The starting design is a nanobody of 116 residues, modelled against a bacterial nucleotidyltransferase domain-containing protein. Every structure here is computed, and every verdict on binding is a prediction drawn from a modelled interface, with nothing measured.

Target sequence: MVDATVMSAIRAYLDQVREAGIHVSRAVLFGSHARGQGGPDSDIDLVVIAPEFDPRPDRELVRRLWRVRATSDSRIEPIAAGVRQWEREDGSALLELARREGVEVG

Starting nanobody: QVQLVESGGGLVQPRGSLRLSCAASGFVSSIWSYSWYRQAPGKEREMVSTILLDLDFENYSDSVKGRFTISRDNAKNTVYLHMNSLKPEDTAVYYCNAKALYENPWGQGTQVTVSS

Predicted complex (target, then binder):
């Protein structure tokens, strides 16, 4: 079970990402918090899925995700993924881990 | 498993330069990101710079932006932090961190001291 304060931090982050002009369609928490093993200092590993990241995330858009992190919760480690990229089974081992073990959060 | 070993720290004069290295070994093909962190005495650990390998994307904290550069050498599985225009406020233990499949290993740290 993901801690309620972690969920609240993620929702606030995603709201700010949307305010920054990225149309987040889905977000997937993975890593220690998704496994119920995260502590207060654990990274919050988060896949942010949006059409603006297709076919590949642009550097400026990824920088925007990291900028929002700085004003929101510095534990968040955002990973940009396109909608079509997320729907394929051929992606990176990281995205496959997130699909298999992640918790959808947004 | 992934192991990280930092090197290149030392004592340097203000406005000087230094290059830190973080050599990765083991299951390095699982690494998708490297970060440099630092921790000064009595302060919390803070992020300095991050590089995302898939995108070749670099991010920097505001305190080091324009002075530090992160880079990597894929053939050597090594990430560098090029530090220029060093200030006494940069004095800290610098740590390398990697994000890999199922683990986020840390190096042992390397001391950087900028004389006041």
């Amino acid at each position: 079970m993901v801690d309620a304060t972690v969920m609240s931090a993620i929702r606030a982050y995603l709201d700010q990402v949307r305010e920054a002009g990225i149309h987040v369609s889905r977000a997937v928490l993975f890593g220690s918090h998704a496994r119920g093993q995260g502590g207060p200092d654990s990274d919050i590993d988060l896949v942010v899925i949006a059409p603006e990241f297709d076919p590949r995330p642009d550097r400026e858009l990824v920088r925007r995700l990291w900028r929002v992190r700085a004003t929101s919760d510095s534990r968040i480690e955002p990973i940009a993924a396109g909608v079509r990229q997320w729907e394929r089974e051929d992606g990176s081992a990281l995205l496959e881990l997130a699909r298999r073990e992640g918790v959808e959060v947004g | 498993q992934v192991q990280l070993v930092e090197s290149g720290g030392g004592l340097v004069q203000p406005r000087g330069s230094l290059r830190l290295s973080c050599a990765a070994s083991g299951f390095v093909s699982s690494i998708w990101s490297y970060s440099w962190y630092r921790q000064a005495p009595g302060k919390e650990r803070e992020m300095v710079s991050t590089i995302l390998l898939d995108l070749d994307f670099e991010n920097y904290s505001d305190s080091v932006k324009g002075r530090f550069t992160i880079s990597r050498d894929n053939a050597k599985n090594t990430v560098y932090l090029h530090m220029n225009s060093l200030k006494p406020e940069d004095t800290a233990v610098y740590y390398c961190n990697a994000k890999a499949l199922y683990e986020n290993p840390w190096g042992q740290g390397t001391q950087v001291t900028v004389s006041s």

Numbering runs sequentially along each chain, without an antibody scheme. The binder's CDR2 region covers a helical patch: T50, F57 and N59 lie against target W66, while L55 and F57 meet target V62. From CDR1, W32 reaches target I79 and L94. In CDR3, L101 and Y102 rest on target L97, and K99 forms salt bridges with target D43 and D45. Each design mutates the binder and is compared with the parent, the best design so far.

Q: Binder W32 packs against target I79 and L94. What does W32Y do?

A: The modelled interaction gets stronger, and this design becomes the parent. Y32 keeps L94 but leaves I79, so the contacts alone do not explain the gain. A smaller aromatic with a hydroxyl may suit this partly polar spot.

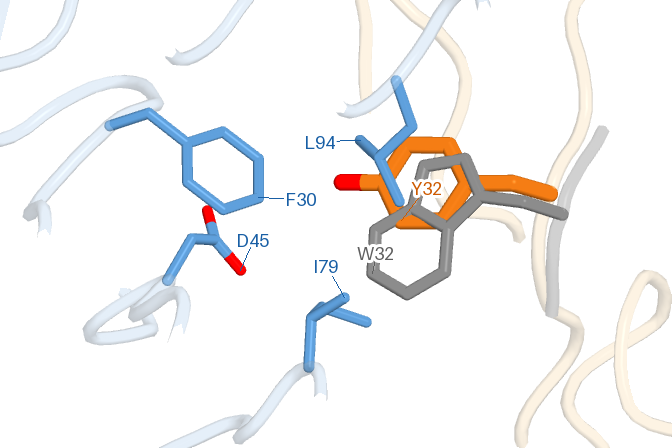
W32Y near target D45, I79 and L94, with the old side chain gray, the new one orange and target residues blue. Each close-up shows one of several predicted models, with close polar atoms joined by dashes; the discussion ignores those that don't recur across predictions.

Q: In the parent, L101 lies against A93, L94 and L97 of a target helix. How does L101G fare?

A: It brings a large predicted loss and is dropped. The binder has no reliable pose, which suggests that this particular parent depends on the leucine's hydrophobic contact.

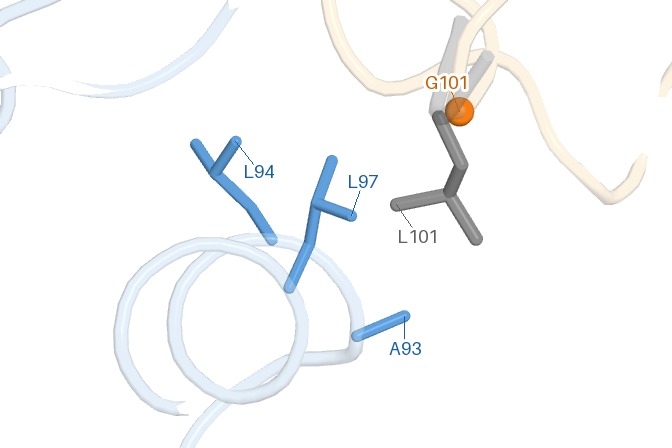
L101G beside target A93, L94 and L97.

Q: L52, in CDR2, rests on target W66. What happens with its isomer, in L52I?

A: The calculation strongly disfavors it, so the parent stays. I52 still meets W66, leaving no obvious cause, though branching closer to the backbone may strain the loop in this setting.

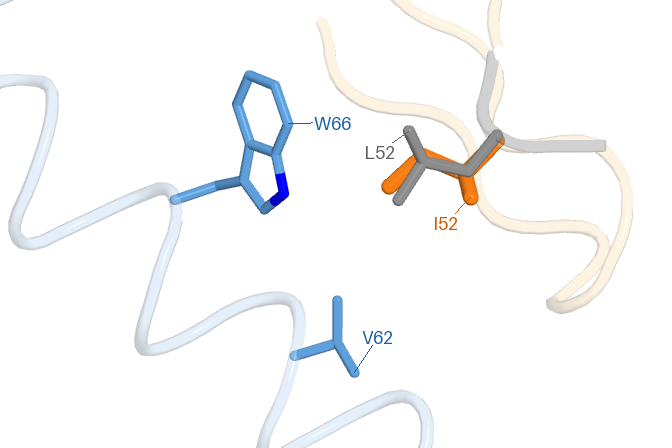
L52I with target V62 and W66.

Q: Binder Y32 sits against target L94. What follows from Y32M?

A: The modelled interaction gets much weaker, with no dependable placement, and Y32 is kept. Methionine is hydrophobic but flexible, and probably cannot stand in for a broad, rigid ring.

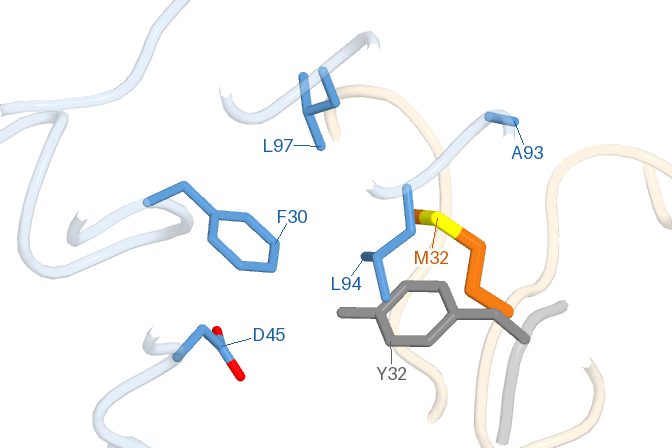
Y32M among target F30, D45, A93, L94 and L97.

Q: Y32 contacts target L94, D54 grazes target R56, F57 covers target V62, R63 and W66, and L101 meets the target's L94 helix. What about Y32N+D54Y+F57Y+L101W?

A: A large predicted loss rules it out. No convincing pose emerges. Removing one ring while adding bulk elsewhere could spoil the fit, but no single mutation can be blamed.

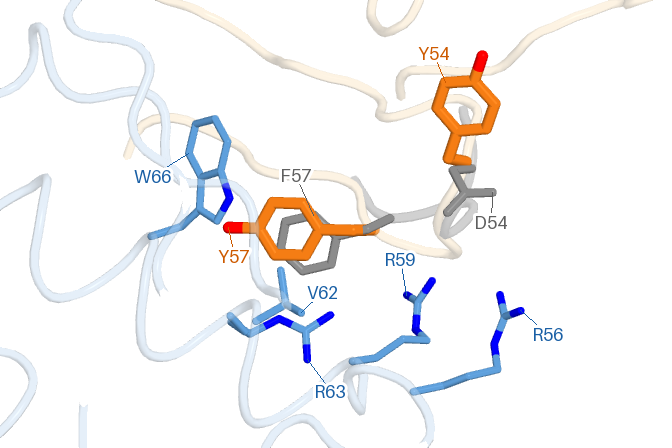
F57Y and D54Y laid onto the parent's pose, near target R56, R59, V62, R63 and W66.

Q: Besides the contacts of D54 and F57, binder L55 touches target P57 and V62, and binder Y102 packs on target L97 and hydrogen-bonds to target R100. How does D54G+L55P+F57P+Y102F do?

A: It is heavily disfavored by the calculation and discarded. The pose is again uncertain. The prolines might distort CDR2, and phenylalanine lacks the hydroxyl of Y102, but these effects cannot be separated.

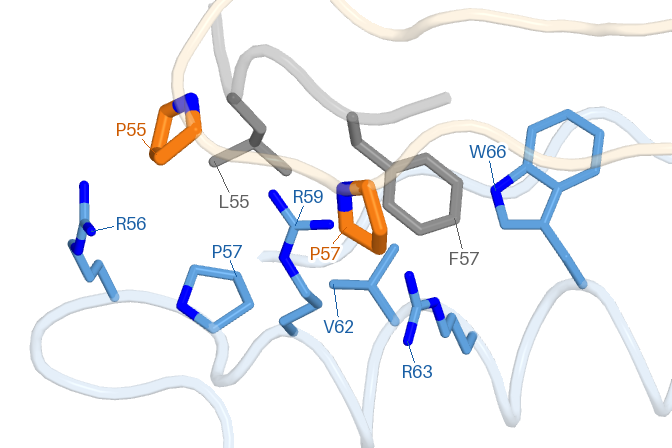
F57P and L55P near target P57, R59, V62, R63 and W66.

Q: Binder K99 forms salt bridges with target D43 and D45 and lies against target E77. What is the effect of K99H?

A: Predicted binding falls sharply, so lysine stays. The model cannot settle on a pose. Histidine is shorter and mostly uncharged, which likely makes it a poor partner for this acidic cluster.

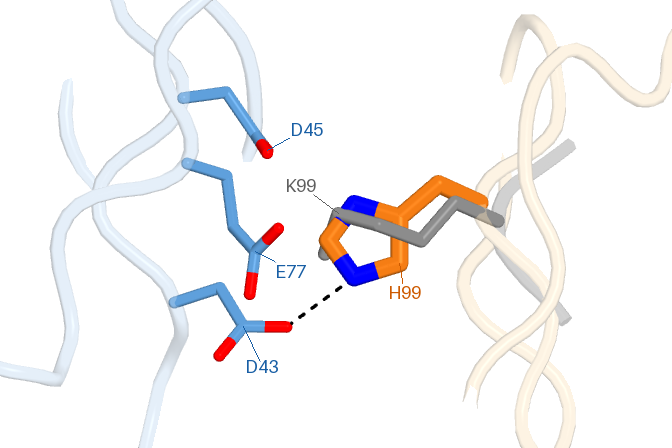
K99H facing target D43, D45 and E77.

Q: Back at binder Y32, which contacts target L94, what does Y32H give?

A: It gives a large predicted loss and is set aside. H32 still reaches L94, but binder L52 loses target W66. The smaller, more polar ring may seat the binder differently, so aromatic character alone seems insufficient.

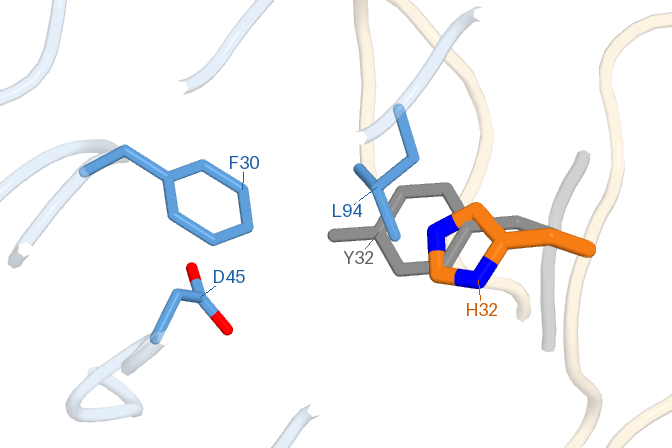
Y32H near target F30, D45 and L94.

Q: Binder L55 nestles against target P57 and V62. How is L55R received?

A: The modelled interaction weakens greatly, and the parent stands. R55 keeps P57 and hydrogen-bonds to the backbone of target A80, but it leaves V62, and binder L52 comes off target W66. The new bond apparently cannot repay the lost nonpolar packing.

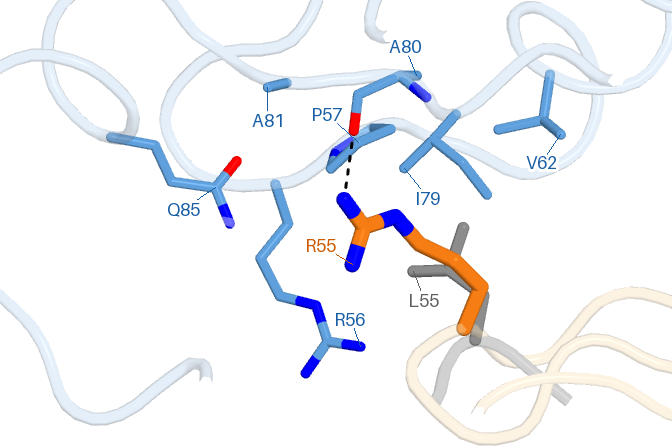
L55R among target P57, V62, I79 and A80.

Q: At that same contact with target P57 and V62, what does L55F do?

A: The calculation disfavors it, though less severely than arginine, and L55 remains. F55 touches the same residues, so its ring may simply be too bulky for the space.

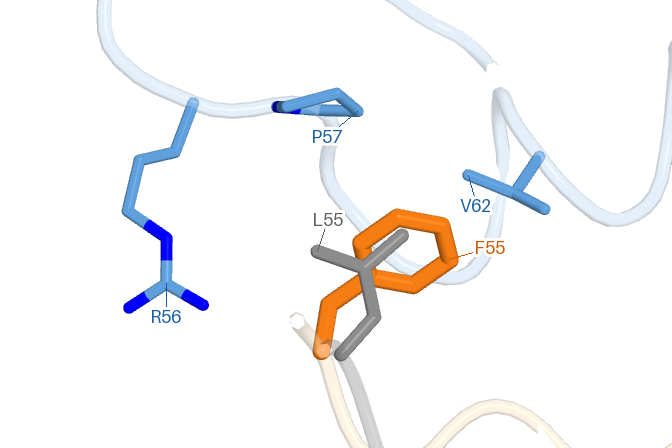
L55F against target P57 and V62.

Q: V28, in CDR1, has no lasting contact with the target. What comes of V28T?

A: A predicted gain makes this the parent, now carrying V28T+W32Y. T28 also stays clear of the target. Elsewhere, binder K99 adds a salt bridge to target E77, while binder E58 loses one to target R59. The effect is presumably indirect, perhaps through the shape of CDR1.

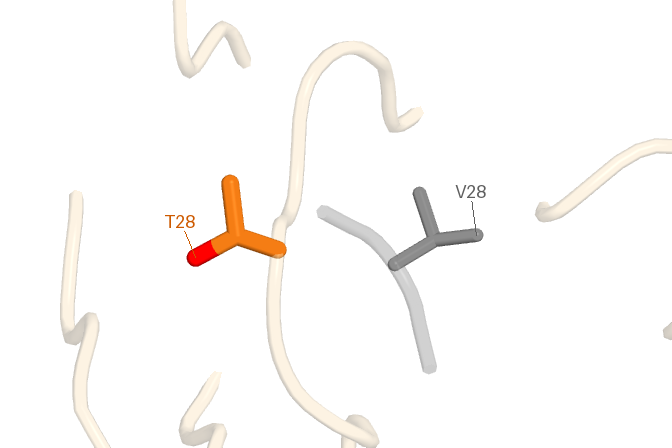
V28T with the old binder laid onto the new pose, and no target residue close enough to draw.

Q: L55 still touches target P57 and V62 in this parent. What about L55V?

A: The modelled interaction is essentially unchanged, so the parent is retained. V55 holds the same contacts, and binder E58 regains its salt bridge to target R59. A compact aliphatic side chain seems to be enough here.

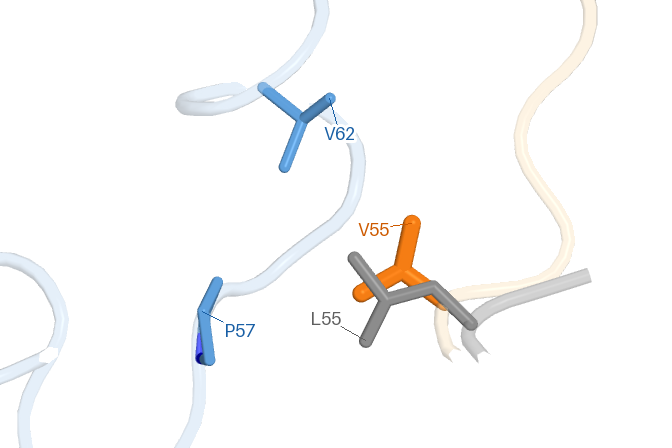
L55V beside target P57 and V62.

Q: L52 meets target W66, L55 meets target P57 and V62, L101 meets target A93, L94 and L97, and E103 has no steady partner. How does L52I+L55V+L101G+E103G fare?

A: The calculation favors it, and all four mutations pass into the parent. I52 keeps W66, V55 now lies against target D58, R59 and V62, and G101 only brushes its helix. Binder Y37 gains a hydrogen bond to target D43, and binder K99 shifts its packing from D43 to target L94. Binder Y102 loses target L97 and R100, and binder E44 comes near the like-charged target D41.

Tested alone in earlier parents, L52I and L101G were large predicted losses and L55V was neutral. Together with E103G, they may let a more flexible CDR3 and the rest of the binder settle differently, but none can take the credit individually.

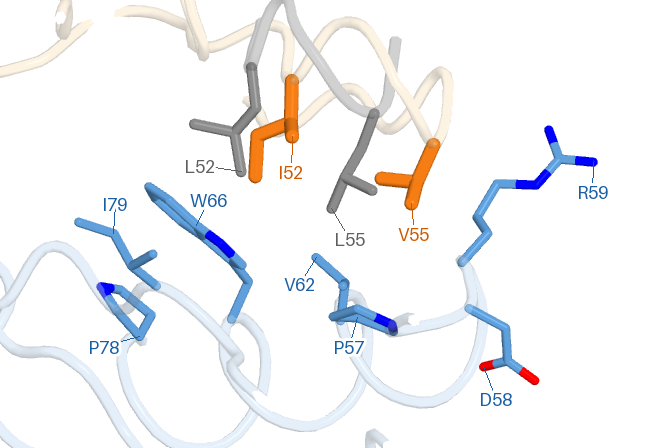
L55V and L52I near target D58, R59, V62 and W66.

Q: Binder G101 skims target A93, L94 and L97. What does G101E do?

A: The result is a large predicted loss, and glycine stays. No trustworthy pose is found. A carboxylate probably sits badly against this hydrophobic patch, with target E96 nearby.

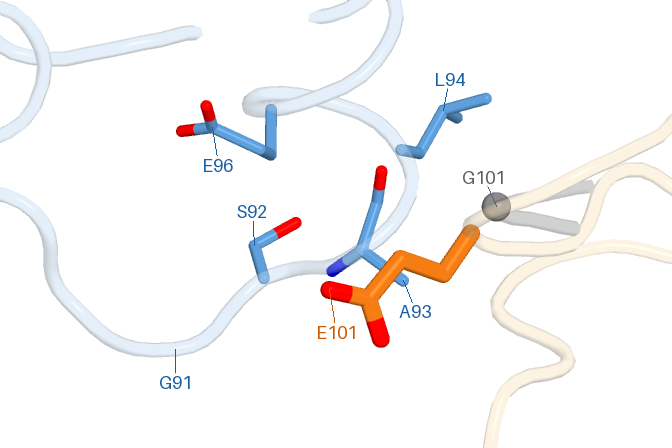
G101E laid onto the parent's pose, near target A93, L94 and E96.

Q: Binder D54 now makes no consistent target contact. What happens with D54S?

A: The prediction hardly moves, and the mutation is not adopted. S54 likewise finds no partner, although binder K99 loses its contact with target L94. The charge at position 54 appears to matter little.

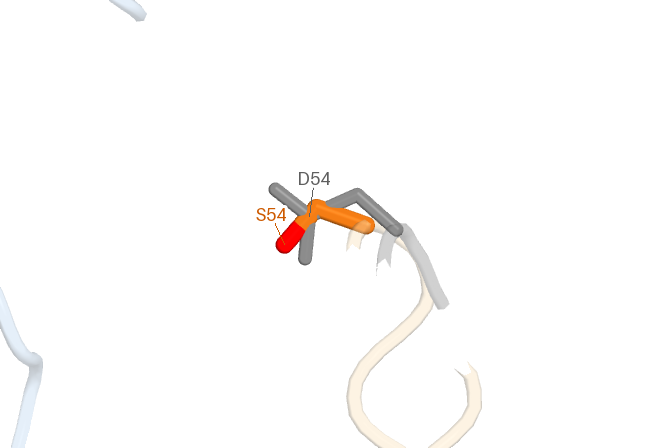
D54S, with no target residue near enough to draw.

Q: I52 rests on target W66, D54 is free, V55 contacts target D58, R59 and V62, and G101 skims the target's L94 helix. What about I52L+D54S+V55I+G101L?

A: The modelled interaction becomes far weaker, and the parent is kept. L101 packs against target A93 and L94, and binder E58 pairs with target R59. However, L52 leaves W66 and only grazes V62, I55 retains just V62, and the framework contacts of Y37 with target D43 and M47 with target W66 disappear. Adding bulk back may undo the parent's seating, though the individual causes are unresolved.

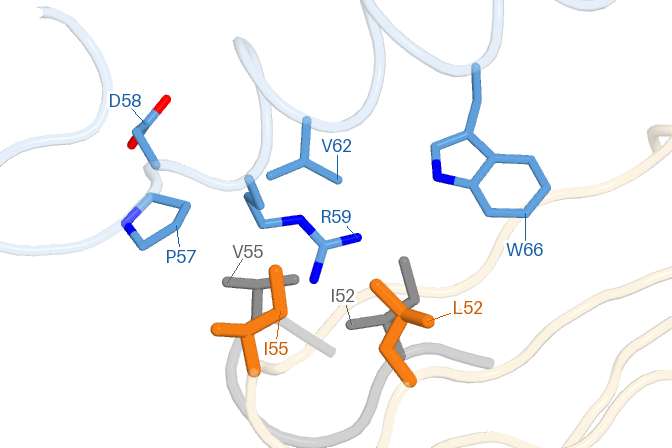
V55I and I52L near target D58, R59, V62 and W66.

The best design overall is V28T+W32Y+L52I+L55V+L101G+E103G, which has a confidently modelled interface and a large predicted gain over the start.

Final nanobody: QVQLVESGGGLVQPRGSLRLSCAASGFTSSIYSYSWYRQAPGKEREMVSTIILDVDFENYSDSVKGRFTISRDNAKNTVYLHMNSLKPEDTAVYYCNAKAGYGNPWGQGTQVTVSS

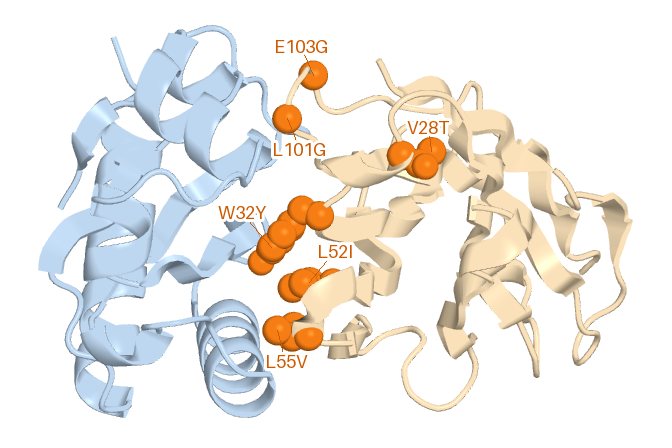
The final complex, with the target pale blue, the binder pale orange and side chains that differ from the start as orange spheres.

The predictions favor a binder that surrounds target W66, here with M47, T50, I52, F57 and N59, and lays F57 along target R59, V62 and R63. They favor a compact aliphatic residue at binder position 55, tyrosine at 32 against target I79 and L94, and a long, positive side chain at 99 for target D43, D45 and E77, with binder Y37 also bonding to D43. Threonine is preferred to valine at 28, away from the interface.

They disfavor methionine or histidine at 32, arginine or phenylalanine at 55, histidine at 99 and glutamate at 101. Positions 52 and 101 depend on context: isoleucine and glycine are favored there only as part of the combination with V55 and G103, so they are best carried as a set.